# Shaping an antibody against a helical site on a Bacillales transposase

How can an antibody grip a helical surface where acidic side chains lie among basic, polar and aliphatic ones? Covering a charged or polar group costs it its water, so the binder must supply replacement partners while fitting the surrounding shape. Here an antibody Fv faced that problem on a transposase from Bacillales. All structures were generated by computation, and the binding effects were predicted from them rather than measured.

Target sequence: ISDAHSGLIKSIKSQFIDSSWQRCTFHFLKNIVEKFPKKNSKEARMLLKSIFQAPTYRHAVQLKDEFIAQYESNPKYVEAIKILDEGFEDASQFYRFPA

Starting Fv: VH: QVQLQESGPGLVKPSETLSLTCSVSGASVDDDRWIWIRQPAGKGLEWIGRFSGSVMIVYNPSLRSRVTMSVDTSKNQFSLKLTSVTAADTAVYYCARVLVRRGRALPIDYWGQGTLVTVSS VL: DIQMTQSPATLSASVGDRVSITCRASQSEYYPVAWYQQKPGKAPKLLIYKTSNLQSGVPSRFSGSGSGSEFTLTISSLQPDDFAIYYCQQGSILSSTFGQGTKVEIK

The predicted pose of the binder on its target:
Amino acid sequence: ISDAHSGLIKSIKSQFIDSSWQRCTFHFLKNIVEKFPKKNSKEARMLLKSIFQAPTYRHAVQLKDEFIAQYESNPKYVEAIKILDEGFEDASQFYRFPA
Amino acid sequence: QVQLQESGPGLVKPSETLSLTCSVSGASVDDDRWIWIRQPAGKGLEWIGRFSGSVMIVYNPSLRSRVTMSVDTSKNQFSLKLTSVTAADTAVYYCARVLVRRGRALPIDYWGQGTLVTVSS
Amino acid sequence: DIQMTQSPATLSASVGDRVSITCRASQSEYYPVAWYQQKPGKAPKLLIYKTSNLQSGVPSRFSGSGSGSEFTLTISSLQPDDFAIYYCQQGSILSSTFGQGTKVEIK
Repeated sequence: ISDAHSGLIKSIKSQFIDSSWQRCTFHFLKNIVEKFPKKNSKEARMLLKSIFQAPTYRHAVQLKDEFIAQYESNPKYVEAIKILDEGFEDASQFYRFPA
Repeated sequence: QVQLQESGPGLVKPSETLSLTCSVSGASVDDDRWIWIRQPAGKGLEWIGRFSGSVMIVYNPSLRSRVTMSVDTSKNQFSLKLTSVTAADTAVYYCARVLVRRGRALPIDYWGQGTLVTVSS
Repeated sequence: DIQMTQSPATLSASVGDRVSITCRASQSEYYPVAWYQQKPGKAPKLLIYKTSNLQSGVPSRFSGSGSGSEFTLTISSLQPDDFAIYYCQQGSILSSTFGQGTKVEIK
């Protein structure tokens, strides 16, 4: 019965896509954190993580811009900000899908 | 042009709650960051609390137990409540905008005119 | 919990003088610093953002410098309009601490 199989396949694909987005976001954040200073970066890690915990894309963009505005003057964060800036749109694609 | 205006009672009795509202025009309270700052007569500036988007509010630790901030996007306003006031809370209260823009850091670029709140019996 | 310490507390100078105000952060971090001017009965006015950049409409005799934990506001040729109280402030998401202020007055 094609509708039942199609529904099952869509459910599996939906779960896989969601897991794939979580994995992509995790790796993206990990790559950024790897460029943080070894010491005294707990605040930056907390603020970075909060970006993708935002309820909407617009709020995520606002938190990202605030993070960049705070840390862009610190030479220890230049590489981290580059990765964040270049990869943010790809890492935030899950906001485009309805809940 | 962004404009901010404080409103609320100028006189508050000791132990009661100070309530102020900031009305914003020329910008949306959803788009930037908003801060309350106070200045006792002849003294320096003390930040009270600020928004970081609609998802995070940061309070000055010295006031955190007594302060609450909120936003009303439909009226384009944000508000301050300070509980259990004493004479030490007498000050000019300012609302202001923290500009969040790359290359600008986090300056306070627009200030309200300030409103004096006196705590007295 | 960054504290900002300004010096001097009061600065007496003549029109035309070069004056400098120092602001020191309690922690050695690279957070941006802003400078504000406040005249009696008025709200503060932004002069300098991100340590060294002039806000639109601010005269070029104002300049800012510094890095790490020490920052300076300089007025290259003091004008009558410059007698005011000046504040530094660190622009941080988790803290918005102001220095205690420096009053610049005519000698």

Binder residues carry HC (heavy chain) or LC (light chain), and unprefixed residues belong to the target. Numbering is sequential along each chain and follows no antibody scheme.

## HC L106->M

HC L106, in CDR-H3, rested against target Q70. Judged against the starting design, methionine conferred improved predicted binding, and this variant became the current lead. Methionine also lay against Q70, so the contacts did not explain the gain, though its flexible chain may have fitted more easily.

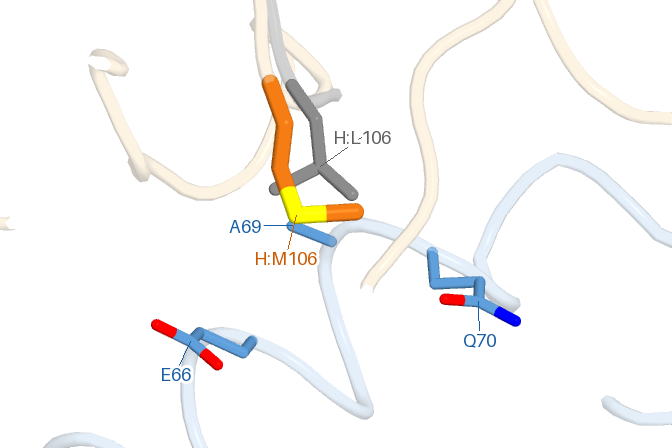
HC L106->M beside E66, A69 and Q70, with the old side chain gray, the new one orange and target residues blue. In every panel, a dashed line is a polar contact in that particular model; only those that persist from model to model count as bonds in the text.

## HC D30->W + HC G53->T

HC D30 in CDR-H1 and HC G53 in CDR-H2 made backbone hydrogen bonds to Q62 and E66, respectively. This variant was predicted to leave the Fv less able to bind. Tryptophan kept its bond and leaned on R58 and H59, while threonine met H59 and Q62 but lost the E66 bond. Added bulk may not have repaid that loss, but neither substitution was isolated.

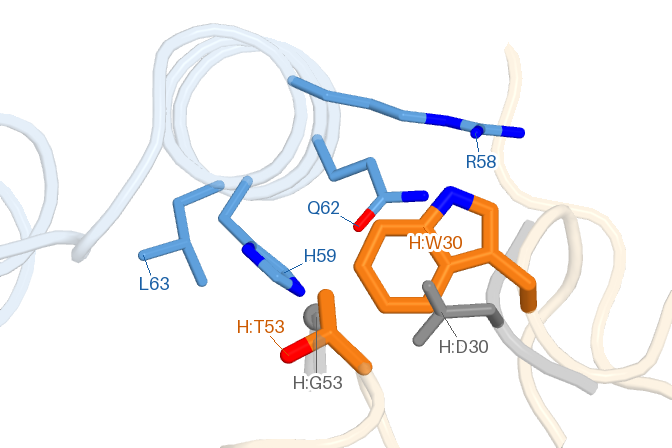
HC D30->W + HC G53->T near R58, H59, Q62 and L63.

## HC G103->H + LC Y30->F

The backbone of HC G103 in CDR-H3 hydrogen-bonded to E72, and LC Y30 in CDR-L1 covered loop residues N74 and P75. The prediction for this pair was a large regression from the current lead. Phenylalanine kept both loop contacts and histidine added a hydrogen bond to E72, but HC R102 left I68, suggesting a disturbed CDR-H3.

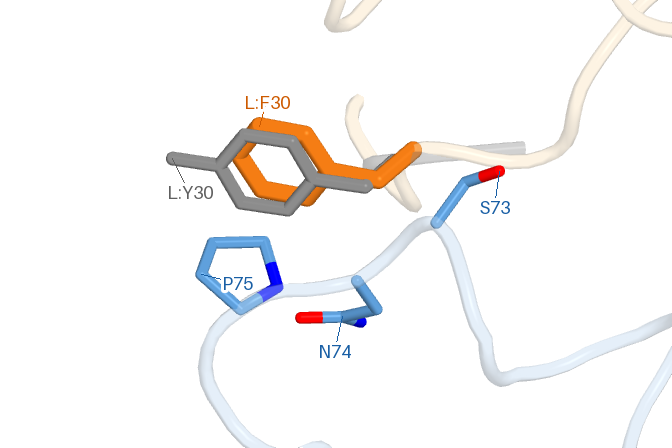
LC Y30->F beside S73, N74 and P75.

## HC G103->H

This variant changed only the glycine whose backbone bonded to E72. Histidine made predicted binding weaker. It again bonded to E72 through both backbone and side chain, while LC Y31 lost its hydrogen bond to E43. Glycine's small size or backbone freedom probably mattered more than an extra bond. The milder loss suggested that LC Y30->F had added to the pair's cost.

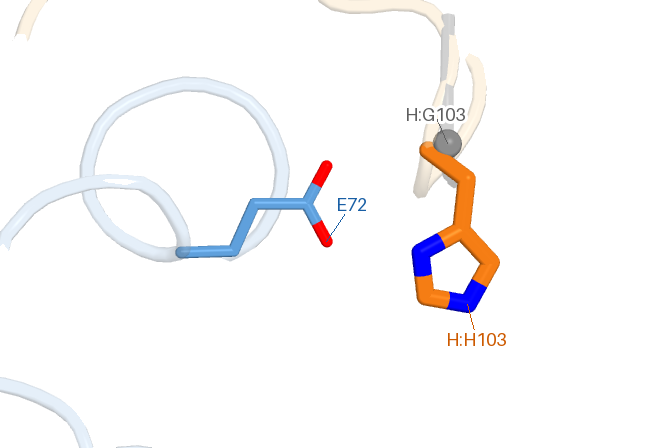
HC G103->H near E72, with the old binder laid onto the new pose.

## HC R104->S + LC Y31->L

HC R104 in CDR-H3 only grazed E72, while LC Y31 in CDR-L1 hydrogen-bonded to E43 and lay against Q70. Judged against the current lead, the pair conferred improved computed binding and was carried forward. Serine just brushed A69, and leucine retained only Q70, which HC M106 released. Elsewhere, HC D30 gained packing and a hydrogen bond with H59, and the HC D32 backbone bonded to Q62. Better seating of CDR-H1 may explain the gain, though neither substitution could be credited alone.

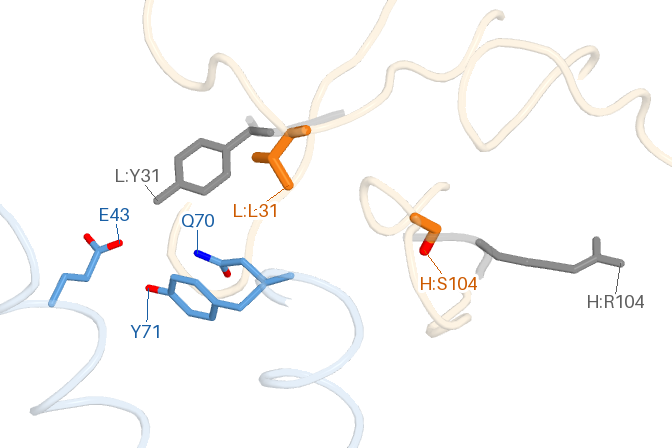
HC R104->S + LC Y31->L with E43, Q70 and Y71.

## HC R102->T + HC G103->Y

HC R102 lay along I68 and E72 and formed salt bridges with E72 and D85, beside the HC G103 backbone bond to E72. The variant was expected to leave the Fv far less able to bind. The complex could not be modelled reliably, so its new contacts were unknown. Removing a positive charge from two carboxylates was a plausible cost, as was replacing glycine.

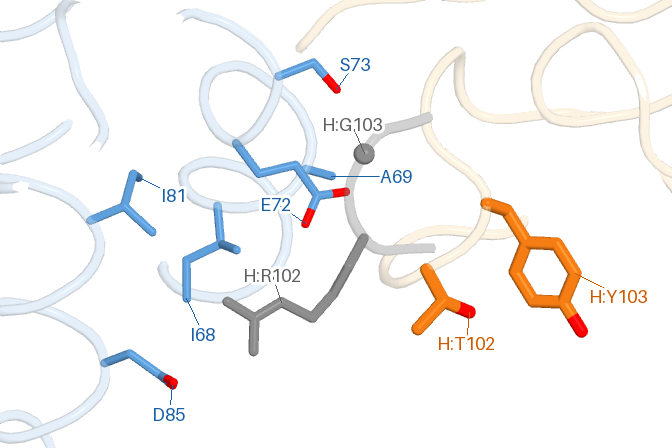
HC R102->T + HC G103->Y with I68, E72, I81 and D85.

## HC S54->A + LC I93->L

HC S54 in CDR-H2 scarcely reached H59. LC I93 in CDR-L3 nestled against L47, E66 and Q70, with a backbone bond to Q70. Together the substitutions gave a steep predicted regression. Alanine had no consistent contact, while leucine kept its partners and added F67. However, HC D32 lost its Q62 bond and HC V55 left L63, so a local gain may have unsettled the wider fit.

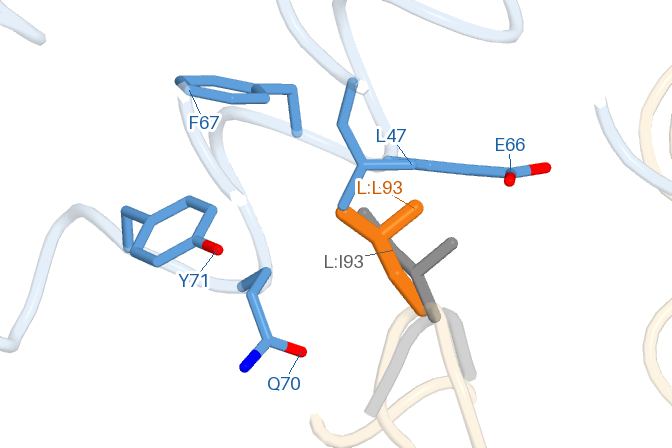
LC I93->L among L47, E66, F67 and Q70.

## HC G103->Y

HC G103, with its backbone bond to E72, was replaced while HC R102 stayed in place. Tyrosine made modelled binding much weaker. It kept the bond and pressed against I68 and E72, but CDR-H1 and CDR-H2 lost contacts with H59, Q62 and L63. As with histidine, making room for a ring apparently cost interactions elsewhere.

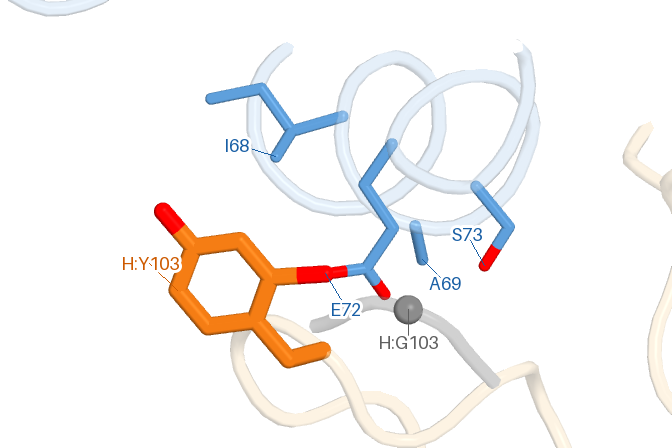
HC G103->Y beside I68, A69, E72 and S73.

## HC R33->A + LC S92->W

HC R33 in CDR-H1 lay across Q62 and E66, hydrogen-bonding to the backbone of the former and forming a salt bridge with the latter. LC S92 in CDR-L3 touched Q70. Relative to the current lead, the pair conferred greatly diminished predicted binding. Alanine hardly reached either partner, tryptophan stayed on Q70, and the Fv shifted on the target. Losing the salt bridge was a likely cause, although tryptophan's bulk could have contributed.

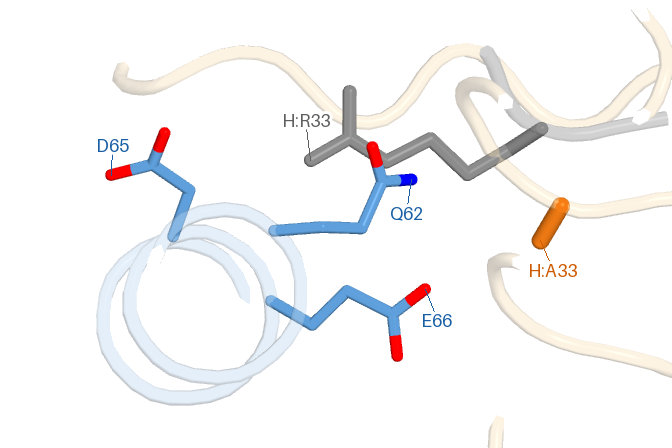
HC R33->A facing Q62, D65 and E66.

## HC D32->N + HC S52->T

HC D32 in CDR-H1 made a backbone bond to Q62, and HC S52 in CDR-H2 hydrogen-bonded to E66. This variant was predicted to leave the Fv better able to bind, and it became the current lead. Asparagine only skimmed Q62. Threonine kept the E66 bond and fitted against Q62, L63 and E66, while HC V55 gained A54. The added methyl group probably filled space without sacrificing the hydroxyl, though removing a negative charge near an acidic helix may also have helped.

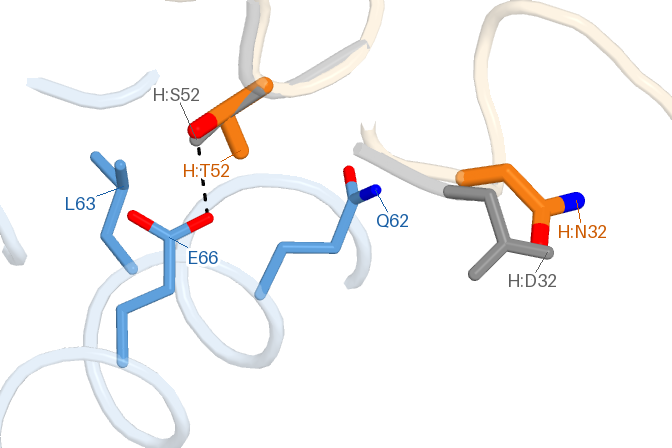
HC D32->N + HC S52->T near Q62, L63 and E66.

## HC S54->P + HC G103->N

HC S54 lightly touched H59, and HC G103 held its backbone bond to E72. The computed result was a large step back from the current lead. Proline settled against H59 and asparagine preserved the E72 bond, but HC D30 lost its H59 packing, and HC D31 and HC T52 lost contacts with Q62. Both substitutions restrict backbone freedom, so either could have strained its loop.

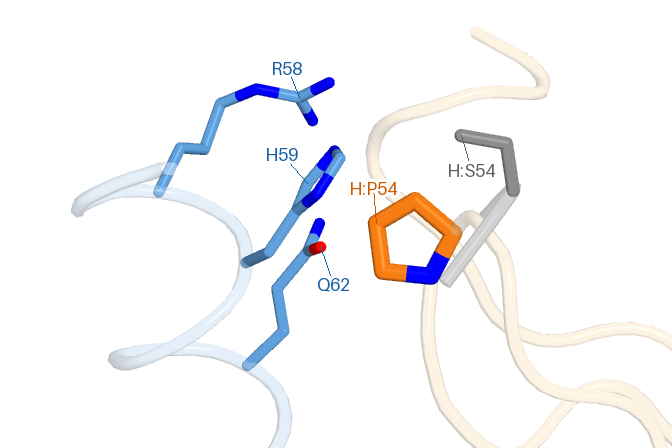
HC S54->P beside R58, H59 and Q62.

## HC D30->E + HC T52->S

HC D30 touched and hydrogen-bonded to H59, with a backbone bond to Q62. HC T52 fitted against Q62, L63 and E66 and bonded to E66. These substitutions made predicted binding weaker. Glutamate traded H59 for a salt bridge with R58, and serine kept only the E66 bond. HC V55 also left A54, and HC M56 left L63. The new ion pair apparently could not offset the looser packing.

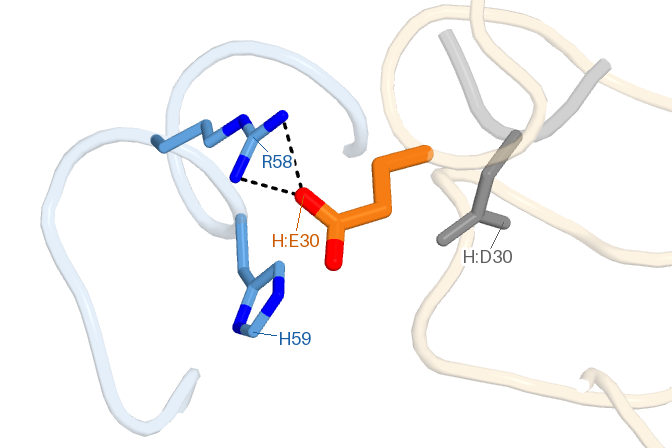
HC D30->E near R58 and H59.

## HC V55->L

HC V55 in CDR-H2 sat among A54, P55, H59 and L63. Compared with the current lead, leucine conferred sharply diminished modelled binding. It found no stable contact, and HC D30 lost its hold on H59 and Q62. The patch seemed to suit compact, beta-branched valine, and a longer hydrophobic chain could not stand in for it.

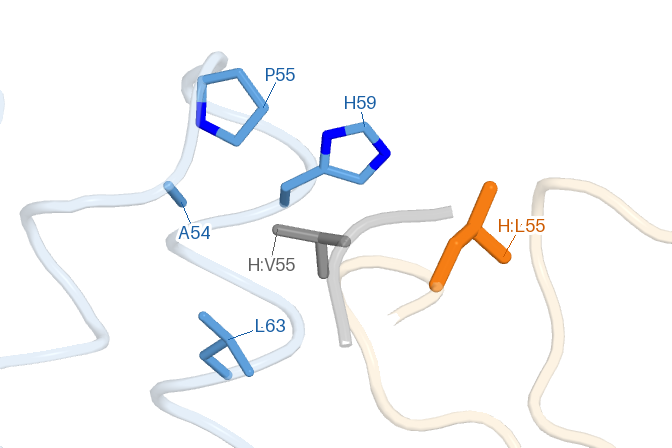
HC V55->L with A54, P55, H59 and L63.

## HC D30->L

HC D30 engaged H59 through its side chain and Q62 through its backbone. Leucine was expected to leave the Fv less able to bind. Only the backbone bond survived, and HC D31, HC T52 and HC V55 also shed contacts. A short polar side chain able to hydrogen-bond with H59 probably fitted best, consistent with the tryptophan and glutamate variants.

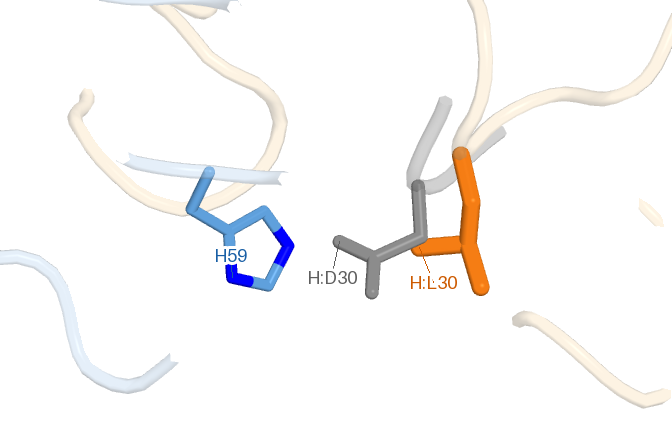
HC D30->L beside H59.

## HC D31->L + LC Y30->S

HC D31 in CDR-H1 formed a salt bridge with R58 and a backbone bond to Q62, while LC Y30 covered N74 and P75. The pair was a severe predicted regression. No dependable arrangement of the complex emerged. Removing a charge pair and an aromatic contact may have loosened both ends of the interface, but their shares could not be separated.

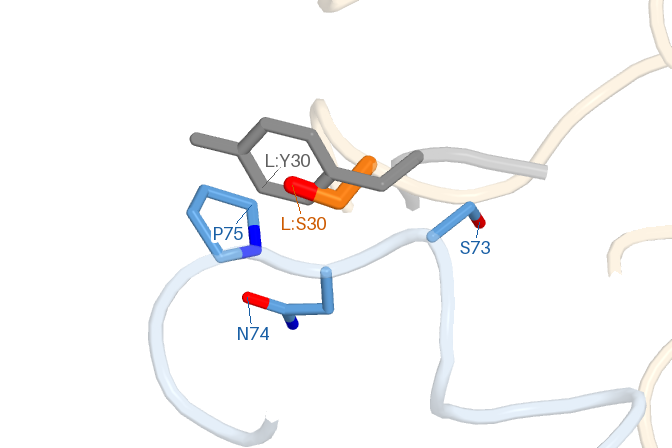
LC Y30->S with S73, N74 and P75.

## HC V98->I

HC V98 in CDR-H3 had no lasting contact with the target. Isoleucine made predicted binding essentially no different, and the current lead was retained. It too stayed clear of the target, which probably explains why the extra carbon mattered little.

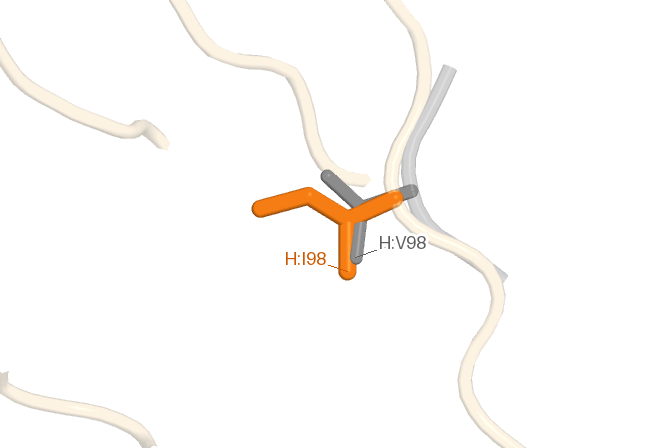
HC V98->I, with no target residue close enough to draw.

## The resulting design and the target's preferences

The best design carried HC D32->N + HC S52->T + HC R104->S + HC L106->M + LC Y31->L. It was predicted to bind far better than the starting Fv, and its interface was modelled with confidence.

Final Fv: VH: QVQLQESGPGLVKPSETLSLTCSVSGASVDDNRWIWIRQPAGKGLEWIGRFTGSVMIVYNPSLRSRVTMSVDTSKNQFSLKLTSVTAADTAVYYCARVLVRRGSAMPIDYWGQGTLVTVSS VL: DIQMTQSPATLSASVGDRVSITCRASQSEYLPVAWYQQKPGKAPKLLIYKTSNLQSGVPSRFSGSGSGSEFTLTISSLQPDDFAIYYCQQGSILSSTFGQGTKVEIK

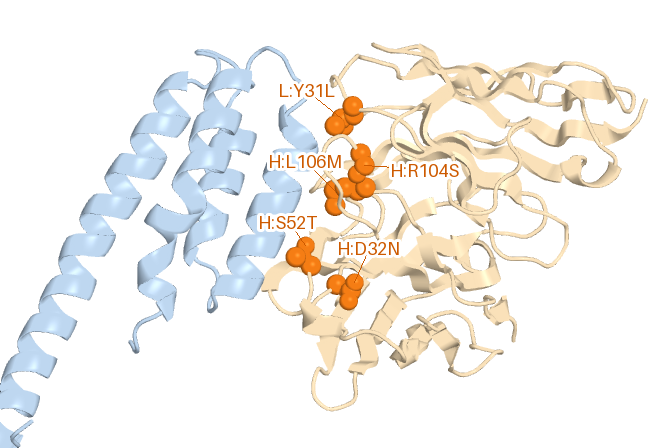
The whole final complex, with the target pale blue, the binder pale orange and side chains that differ from the start as orange spheres.

The predictions favored matched charges along the helix: HC R33 and HC R50 at E66, HC R102 at E72 and D85, and HC D31 at R58, with a short polar HC D30 beside H59. Compact beta-branched residues suited CDR-H2, where HC T52 offered E66 a hydroxyl and HC V55 fitted the patch around L63. Hydrophobic side chains completed the modelled interface, including HC V100 and HC M106 on E66, LC L31 and LC I93 on Q70, and the LC Y30 ring on N74 and P75.

The predictions also favored keeping glycine at HC 103 and avoiding leucine at HC 30 and HC 55. Variants that removed salt-bridging residues fared very poorly, although each carried a second substitution. A new local contact was generally disfavored when it came at the expense of the existing fit around H59, Q62 and L63.